# Redesigning a minibinder against NimA

The target was the nitroimidazole reductase NimA from Actinomycetes.

Target sequence: MLEPIELSREESESLLRLGVVGRVAVTTPDGPYIVPVNYSVVDDAVVLRTTPYSVLGRHGRDAVVAFEVDQLDQDQHHGWSVLARGRAEAVTDPEELERIESSCPPQPWASGNRPLFLRIAWTEVTGRKLGRGWDPKAEMPYQRRLDT

Starting binder sequence: MTIEELKQEFIEIFQDISAGNSAGAARKARRVGRFLEAYVEGASKEELERGLDRVLHALEEAYAPFMFDEDAAEFIDGAEESIHNLFQEALEQ

Predicted structure:
Amino acid sequence: MLEPIELSREESESLLRLGVVGRVAVTTPDGPYIVPVNYSVVDDAVVLRTTPYSVLGRHGRDAVVAFEVDQLDQDQHHGWSVLARGRAEAVTDPEELERIESSCPPQPWASGNRPLFLRIAWTEVTGRKLGRGWDPKAEMPYQRRLDT
Amino acid sequence: MTIEELKQEFIEIFQDISAGNSAGAARKARRVGRFLEAYVEGASKEELERGLDRVLHALEEAYAPFMFDEDAAEFIDGAEESIHNLFQEALEQ
Repeated sequence: MLEPIELSREESESLLRLGVVGRVAVTTPDGPYIVPVNYSVVDDAVVLRTTPYSVLGRHGRDAVVAFEVDQLDQDQHHGWSVLARGRAEAVTDPEELERIESSCPPQPWASGNRPLFLRIAWTEVTGRKLGRGWDPKAEMPYQRRLDT
Repeated sequence: MTIEELKQEFIEIFQDISAGNSAGAARKARRVGRFLEAYVEGASKEELERGLDRVLHALEEAYAPFMFDEDAAEFIDGAEESIHNLFQEALEQ
């Protein structure tokens, strides 16, 4: 029987840094919504781009949100998931924006005009993996890289 | 058509965009626009506030499989702004 293995905080944060697509859960007056996002990690926070008009743009400013990312390989019965929770805020400081842009900006794979940066500084992070004898960072083929 | 049925309409719009069927996408977008215009005229303030988030979420869910398509990305950015403005104008009456 495969039992999930709890990851350390350090391991969970390392997996967050490797992902490129995740999901944000945000509370609205109509209840919670889950929104898929392209993201990156900068300065121990999840960073994403959106518009002021989207569900995230409307409700993801100065609010507590949850963020989840995972990868699953059903053929090998390997997988991992990481859940982070924290306050999301708009990034307006020009120096912070420049640091994000120069280090690891969130990059939607298709171009578009998404001027609003949201930053989720997590206070809680947990991770789990399924399967023994493998390291998600070493064995999963897709990982974030900076290409120039 | 209901707000709950909008997600399927948005999916079909993105499918048309992905297939290069600009005329089909535009026709469906106009049909959705007419529905939303009628909806906001008949809605209470509470219905407008909840409806806006519901419609935006349906649009964003429909978009997710197409997030690698540049034309789809351009469409959703414009659509979110147009829908937001429509609901906000109705709320200001």

All structures and effects on binding described here were computational predictions, not measurements.

## Step 1: p.Phe68Glu and p.His84Phe

In the starting binder, the first parent, loop residue Phe68 lay against target Trp109, and His84 in helix 4 against target Tyr53. In the prediction, p.Phe68Glu with p.His84Phe seemed to help binding, and this variant became the parent.

Phe84 reached target Tyr53 and Arg58, a patch that may suit a nonpolar ring, while Glu68 only grazed target Pro108. Binder Met67 gained packing against target Asn38, and binder Asp77 lost its bonds to target Asn113 and Arg114. Neither change could be credited alone.

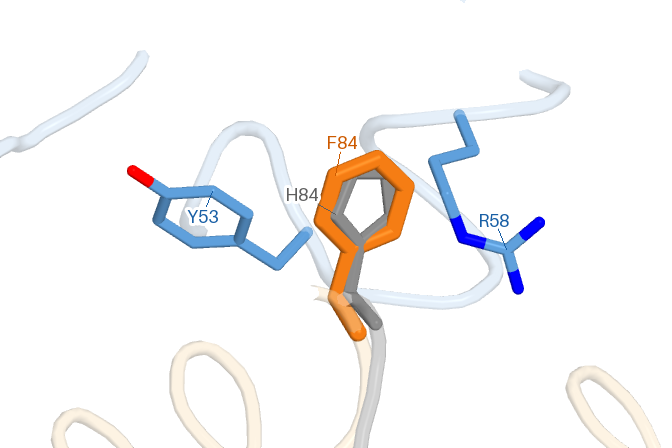
Binder p.His84Phe, with the old side chain gray, the new one orange, and target Tyr53 and Arg58 blue. Each close-up shows one of several predicted models, with close polar atoms joined by dashes; some don't hold up in repeat predictions, and the text doesn't count them.

## Step 2: p.Glu74Leu and p.Phe84Tyr

In binder helix 4, Glu74 had no consistent partner, while Phe84 rested on target Tyr53 and Arg58. There was reason to expect much weaker binding from p.Glu74Leu with p.Phe84Tyr, so the parent stayed.

The complex could not be modelled reliably. The added hydroxyl may have fitted poorly, or leucine may have been unsuitable at position 74.

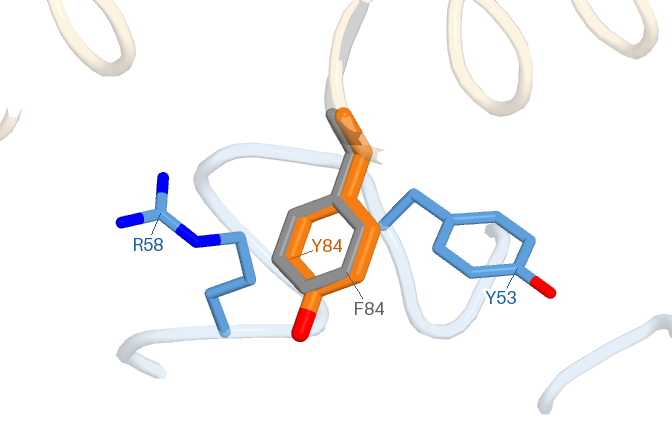
Binder p.Phe84Tyr beside target Tyr53 and Arg58.

## Step 3: p.Gly33Ala, p.Leu56Met and p.Asp77Gln

Binder Gly33 (helix 2) had no lasting target contact, Leu56 (helix 3) brushed target Tyr53 and its neighbours, and Asp77 (helix 4) met target Thr51. According to the structural model, the three changes increased binding, and all were kept.

Met56 settled against target Tyr53. Gln77 packed against target Thr51 and Trp109 and hydrogen-bonded to Asn113 and the Ala110 backbone, which may reflect its longer reach and an amide that can donate hydrogen bonds. Binder Glu74 also met target Ala110. Ala33 still lacked a partner but may have steadied its helix.

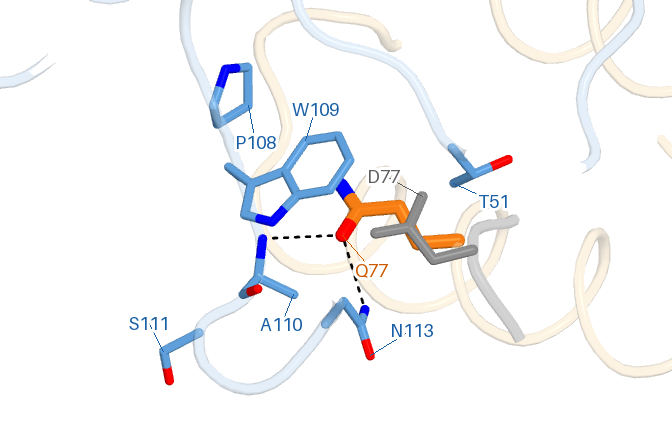
Binder p.Asp77Gln among target Thr51, Trp109, Ala110 and Asn113.

## Step 4: p.Arg50Met, p.Leu52Ala, p.Glu70Leu and p.Glu81Leu

In binder helix 3, Arg50 formed a salt bridge with target Asp30, and Leu52 leaned on target Arg58. In helix 4, Glu70 skimmed target Pro108, and Glu81 lay against target Tyr53. On this prediction, the four changes would make binding far weaker, and they were dropped.

No dependable arrangement emerged. Losing the salt bridge, trimming Leu52 or making the surface greasier could each have contributed.

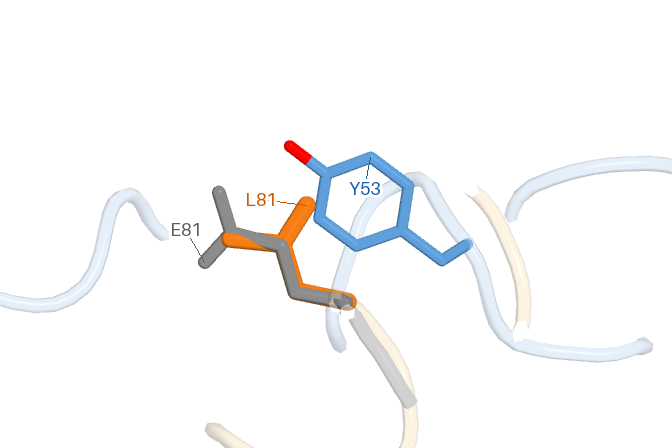
Binder p.Glu81Leu near target Tyr53, overlaid on the parent's pose.

## Step 5: p.His57Trp and p.Tyr63Arg

In binder helix 3, His57 packed against target Tyr33 and hydrogen-bonded to the Ile34 backbone, while Tyr63 had no regular partner. With p.His57Trp and p.Tyr63Arg, the complex was predicted to form more readily, and both were carried forward.

Trp57 preserved the histidine's contacts, as suited another ring bearing an NH group. Arg63 gained a hydrogen bond to target Asn38, against which binder Met67 stopped packing. The new bond was a plausible benefit, though it was not tested separately.

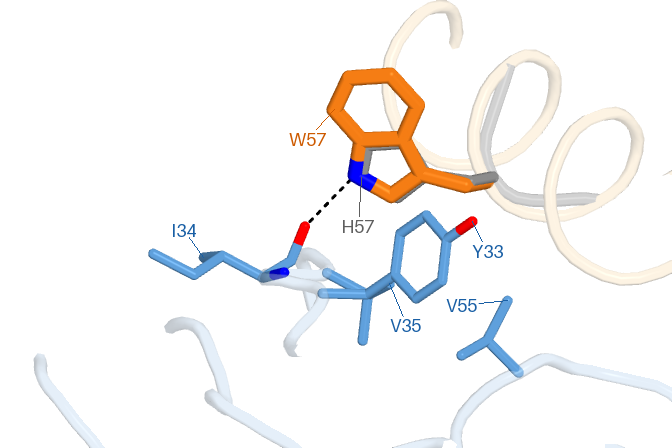
Binder p.His57Trp beside target Tyr33 and Ile34.

## Step 6: p.Arg54His and p.Ala73Val

Binder Arg54 (helix 3) lightly touched target Asp30 and Tyr33, and Ala73 (helix 4) just reached target Pro108. As modelled, the two changes seemed to hurt binding badly, and neither was kept.

His54 grazed only target Tyr33, Val73 pressed against target Trp109, and binder Met67 regained its packing with target Asn38. These contacts did not explain so large a setback, although losing a positive charge near Asp30 may have mattered.

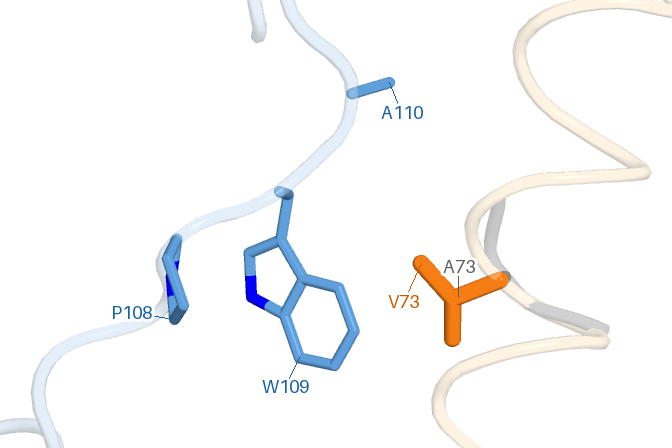
Binder p.Ala73Val with target Pro108, Trp109 and Ala110.

## Step 7: p.Arg50Gln and p.Glu80Phe

Binder Arg50 by now only brushed target Asp30, whereas Glu80 (helix 4) hydrogen-bonded to target Thr51 and lay against Ser54. The pair of changes was expected to weaken binding greatly, so the parent stood.

The binder's placement became uncertain. Phenylalanine could not have supplied the hydrogen bond and may have crowded these small polar residues, but an effect of Gln50 could not be excluded.

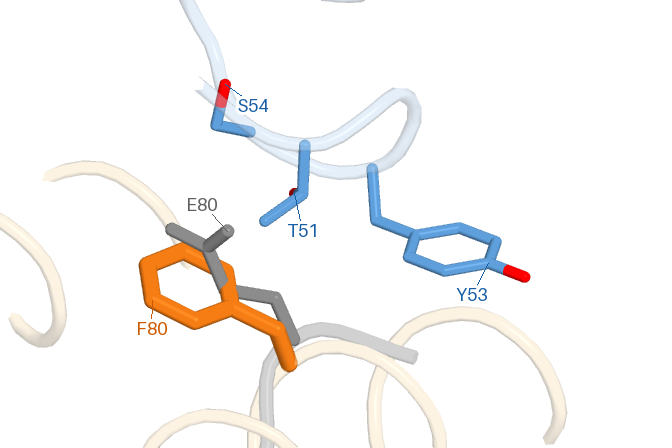
Binder p.Glu80Phe with target Thr51, Tyr53 and Ser54.

## Step 8: p.Glu60Ile and p.Glu70Leu

Binder Glu60 (helix 3) nestled against target Val35, Ser54 and Val55 and hydrogen-bonded to the Val55 backbone. Binder Glu70 skimmed target Pro108. According to the model, replacing both sharply decreased binding, and the variant was discarded.

Its contacts could not be read with confidence. Isoleucine's side chain cannot accept a hydrogen bond, so it may have left the target backbone unsatisfied despite the nonpolar valines nearby.

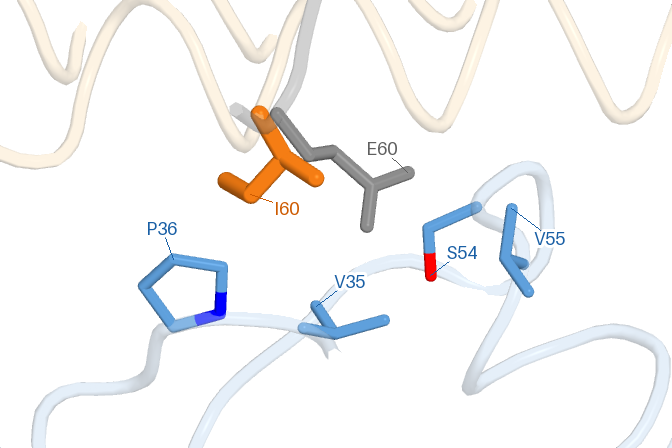
Binder p.Glu60Ile among target Val35, Ser54 and Val55.

## Step 9: p.Met56Val, p.Arg63Leu and p.Phe84Glu

Binder Met56 and Phe84 both lay against target Tyr53, Phe84 also met target Arg58, and Arg63 hydrogen-bonded to target Asn38. On this prediction, the three changes would make binding much weaker, so none was adopted.

No reliable complex was obtained. The changes probably thinned the packing around Tyr53 while also removing the bond to Asn38.

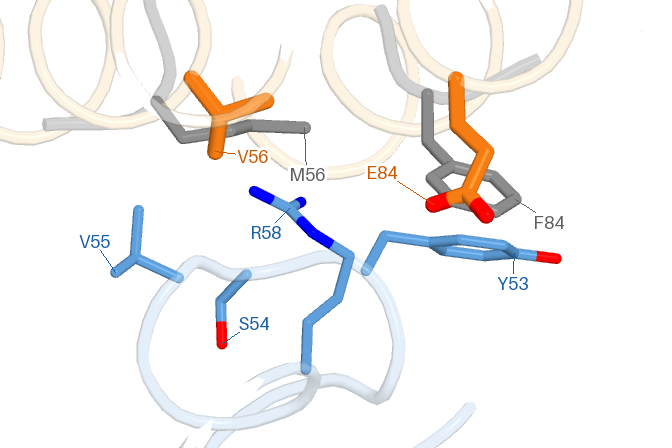
Binder p.Met56Val and p.Phe84Glu near target Tyr53 and Arg58.

## Step 10: p.Asp53Tyr, p.Arg54Lys, p.Met67Ala and p.Phe84Tyr

Binder Asp53 (helix 3) formed a salt bridge with target Arg58, hydrogen-bonded to His59 and touched Tyr33. Binder Arg54 grazed target Asp30 and Tyr33, loop residue Met67 covered target Val21, Pro36 and Val37, and Phe84 met target Tyr53 and Arg58. With all four changed, the complex was predicted to form far less readily, and the parent remained.

The binding geometry was unresolved. Losing the salt bridge or methionine's hydrophobic packing could have been responsible, and Tyr84 had also featured in the setback of step 2.

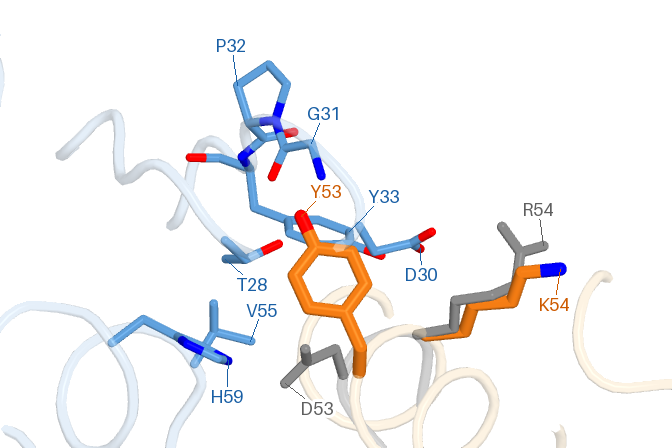
Binder p.Asp53Tyr and p.Arg54Lys near target Asp30, Tyr33 and His59, overlaid on the parent's pose.

## Step 11: p.Leu52Glu and p.Glu68Trp

Binder Leu52 leaned on target Arg58, and Glu68 made glancing contact with target Val21, Pro108 and Gln143. In the prediction, these changes seemed to hurt binding severely, and both were set aside.

The model found no convincing placement. Tryptophan may have been too bulky here, although the starting design accommodated phenylalanine, or a charge at position 52 may have disturbed the binder's own packing.

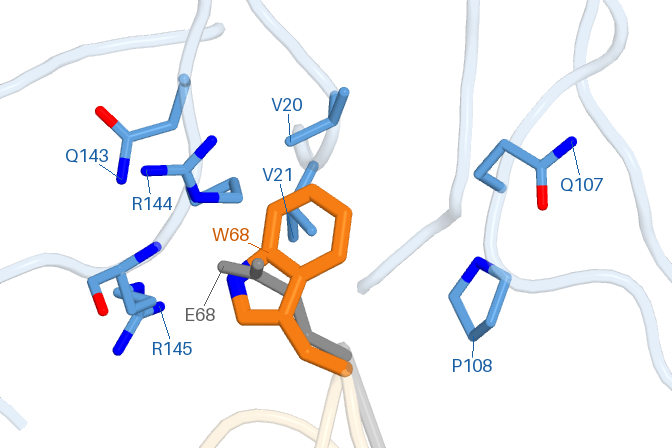
Binder p.Glu68Trp near target Val21, Pro108 and Gln143, overlaid on the parent's pose.

## Step 12: p.Leu52Met, p.Trp57His, p.Ile76Val and p.Gly78Ser

Binder Leu52 met target Arg58, Trp57 engaged target Tyr33 and Ile34, and Ile76 and Gly78 (helix 4) had no persistent target contacts. There was reason to expect stronger binding from these four changes, and the variant became the parent.

The restored His57 kept the ring packing and backbone hydrogen bond, so tryptophan appeared dispensable. Met52 only brushed target Arg58, and Val76 and Ser78 gained no partners. The contacts left the improvement unexplained.

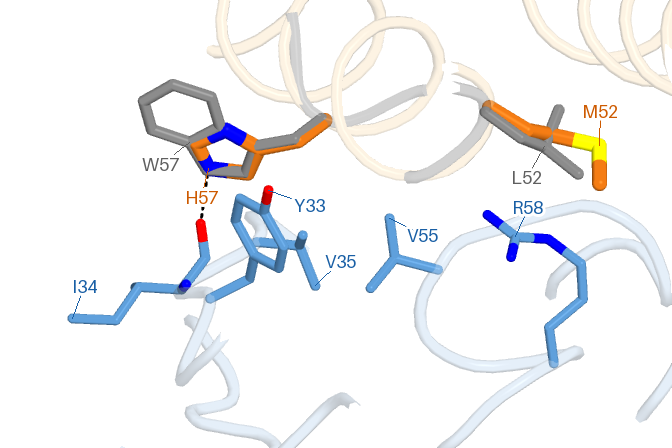
Binder p.Trp57His and p.Leu52Met with target Tyr33, Ile34 and Arg58.

## Step 13: p.Asp53Asn and p.Glu74Ser

Binder Asp53 paired with the charge of target Arg58 and hydrogen-bonded to His59, while binder Glu74 rested on target Ala110. According to the structural model, the two changes decreased binding, and they were not retained.

Asn53 hydrogen-bonded to target Arg58 and His59 and packed against Tyr33, but the salt bridge was gone. Ser74 scarcely reached Ala110, and binder Glu60 lost its packing against target Val55. The missing charge and looser fit may both have contributed.

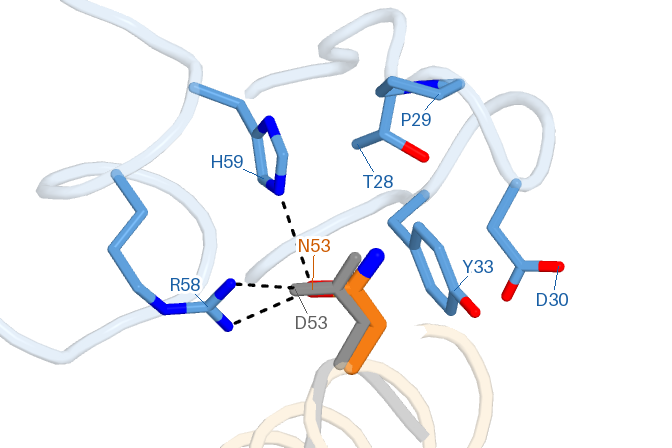
Binder p.Asp53Asn with target Tyr33, Arg58 and His59.

## Step 14: p.Glu80Val and p.Phe84Lys

Binder Glu80 engaged target Thr51 and Ser54, and Phe84, a helical turn away, met target Tyr53 and Arg58. On this prediction, replacing both would make binding far weaker, so the parent was kept.

The modelled complex was too uncertain to interpret. Valine presumably forfeited the hydrogen bond to Thr51, and lysine may have been repelled by Arg58.

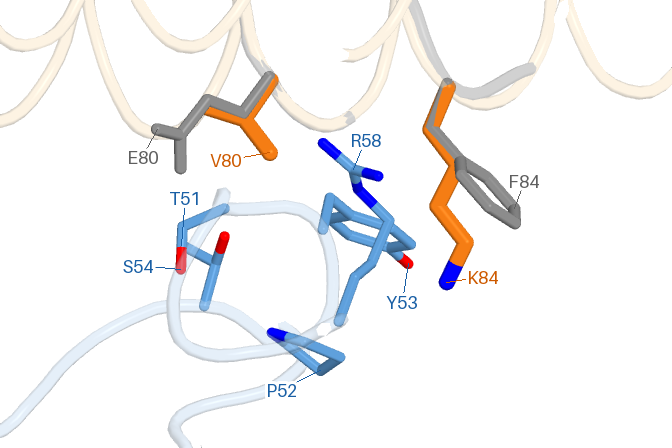
Binder p.Glu80Val and p.Phe84Lys near target Thr51, Tyr53 and Arg58, overlaid on the parent's pose.

## Step 15: p.Met67Glu and p.Glu80Ser

Binder Met67 covered target Val21, Pro36 and Val37, its backbone hydrogen-bonding to Asn38, while binder Glu80 bonded to target Thr51. After both changes, the complex was expected to form much less readily, and they were rejected.

No trustworthy arrangement resulted. Glutamate would probably have put a charge on a hydrophobic patch, and serine may have been too short to reach Thr51.

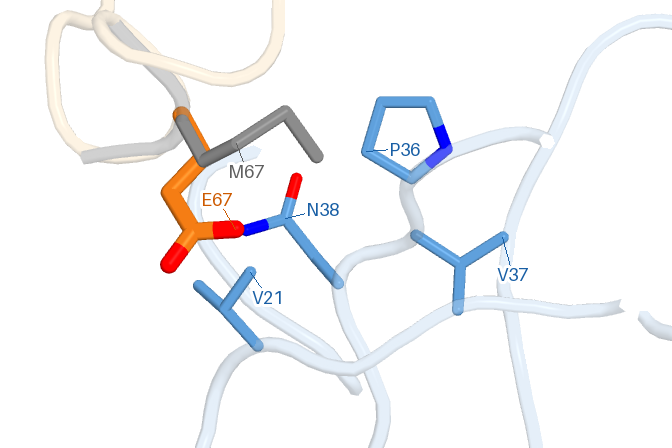
Binder p.Met67Glu near target Val21, Pro36, Val37 and Asn38, overlaid on the parent's pose.

## The final design and what NimA wants from a binder

The best design came from step 12, with a confidently modelled interface and far better predicted binding than the start.

Final binder sequence: MTIEELKQEFIEIFQDISAGNSAGAARKARRVARFLEAYVEGASKEELERGMDRVMHALEEARAPFMEDEDAAEFVQSAEESIFNLFQEALEQ

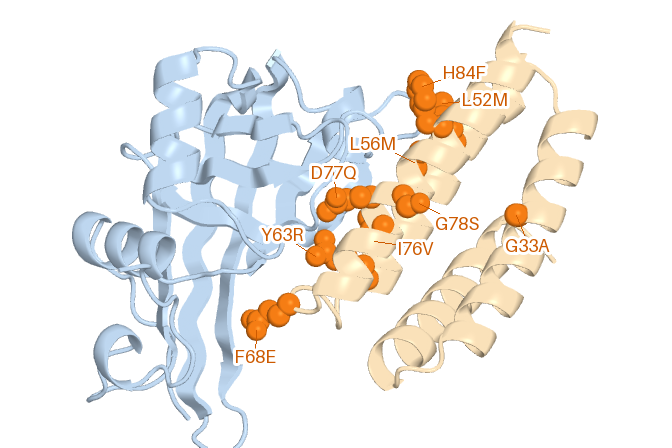
The whole final complex, with the target pale blue, the binder pale orange, and side chains that differ from the start as orange spheres.

Binder helices 3 and 4 and their connecting loop carried the interface. The predictions favored nonpolar packing from Met56 and Phe84 against target Tyr53, and from Met67 over target Val21, Pro36 and Val37. Binder Glu81 and Ala64 supported these two patches, respectively. At binder position 57, either histidine or tryptophan supplied a ring for target Tyr33 and a hydrogen bond to the Ile34 backbone.

Among polar residues, the predictions favored acidic side chains at binder position 53 for target Arg58 and His59, at 60 for the target Val55 backbone, and at 80 for target Thr51. They also favored designs with binder Arg63 reaching target Asn38 and a neutral Gln77 beside target Trp109 and Ala110.

Variants fared poorly when they put nonpolar residues at binder positions 60 or 80, removed the charge at 53, shortened or charged Met67, or gave position 84 a hydroxyl or a charge. Because every step combined changes, these were inferences about what to avoid, best supported at positions 80 and 84, where several different replacements accompanied large predicted losses.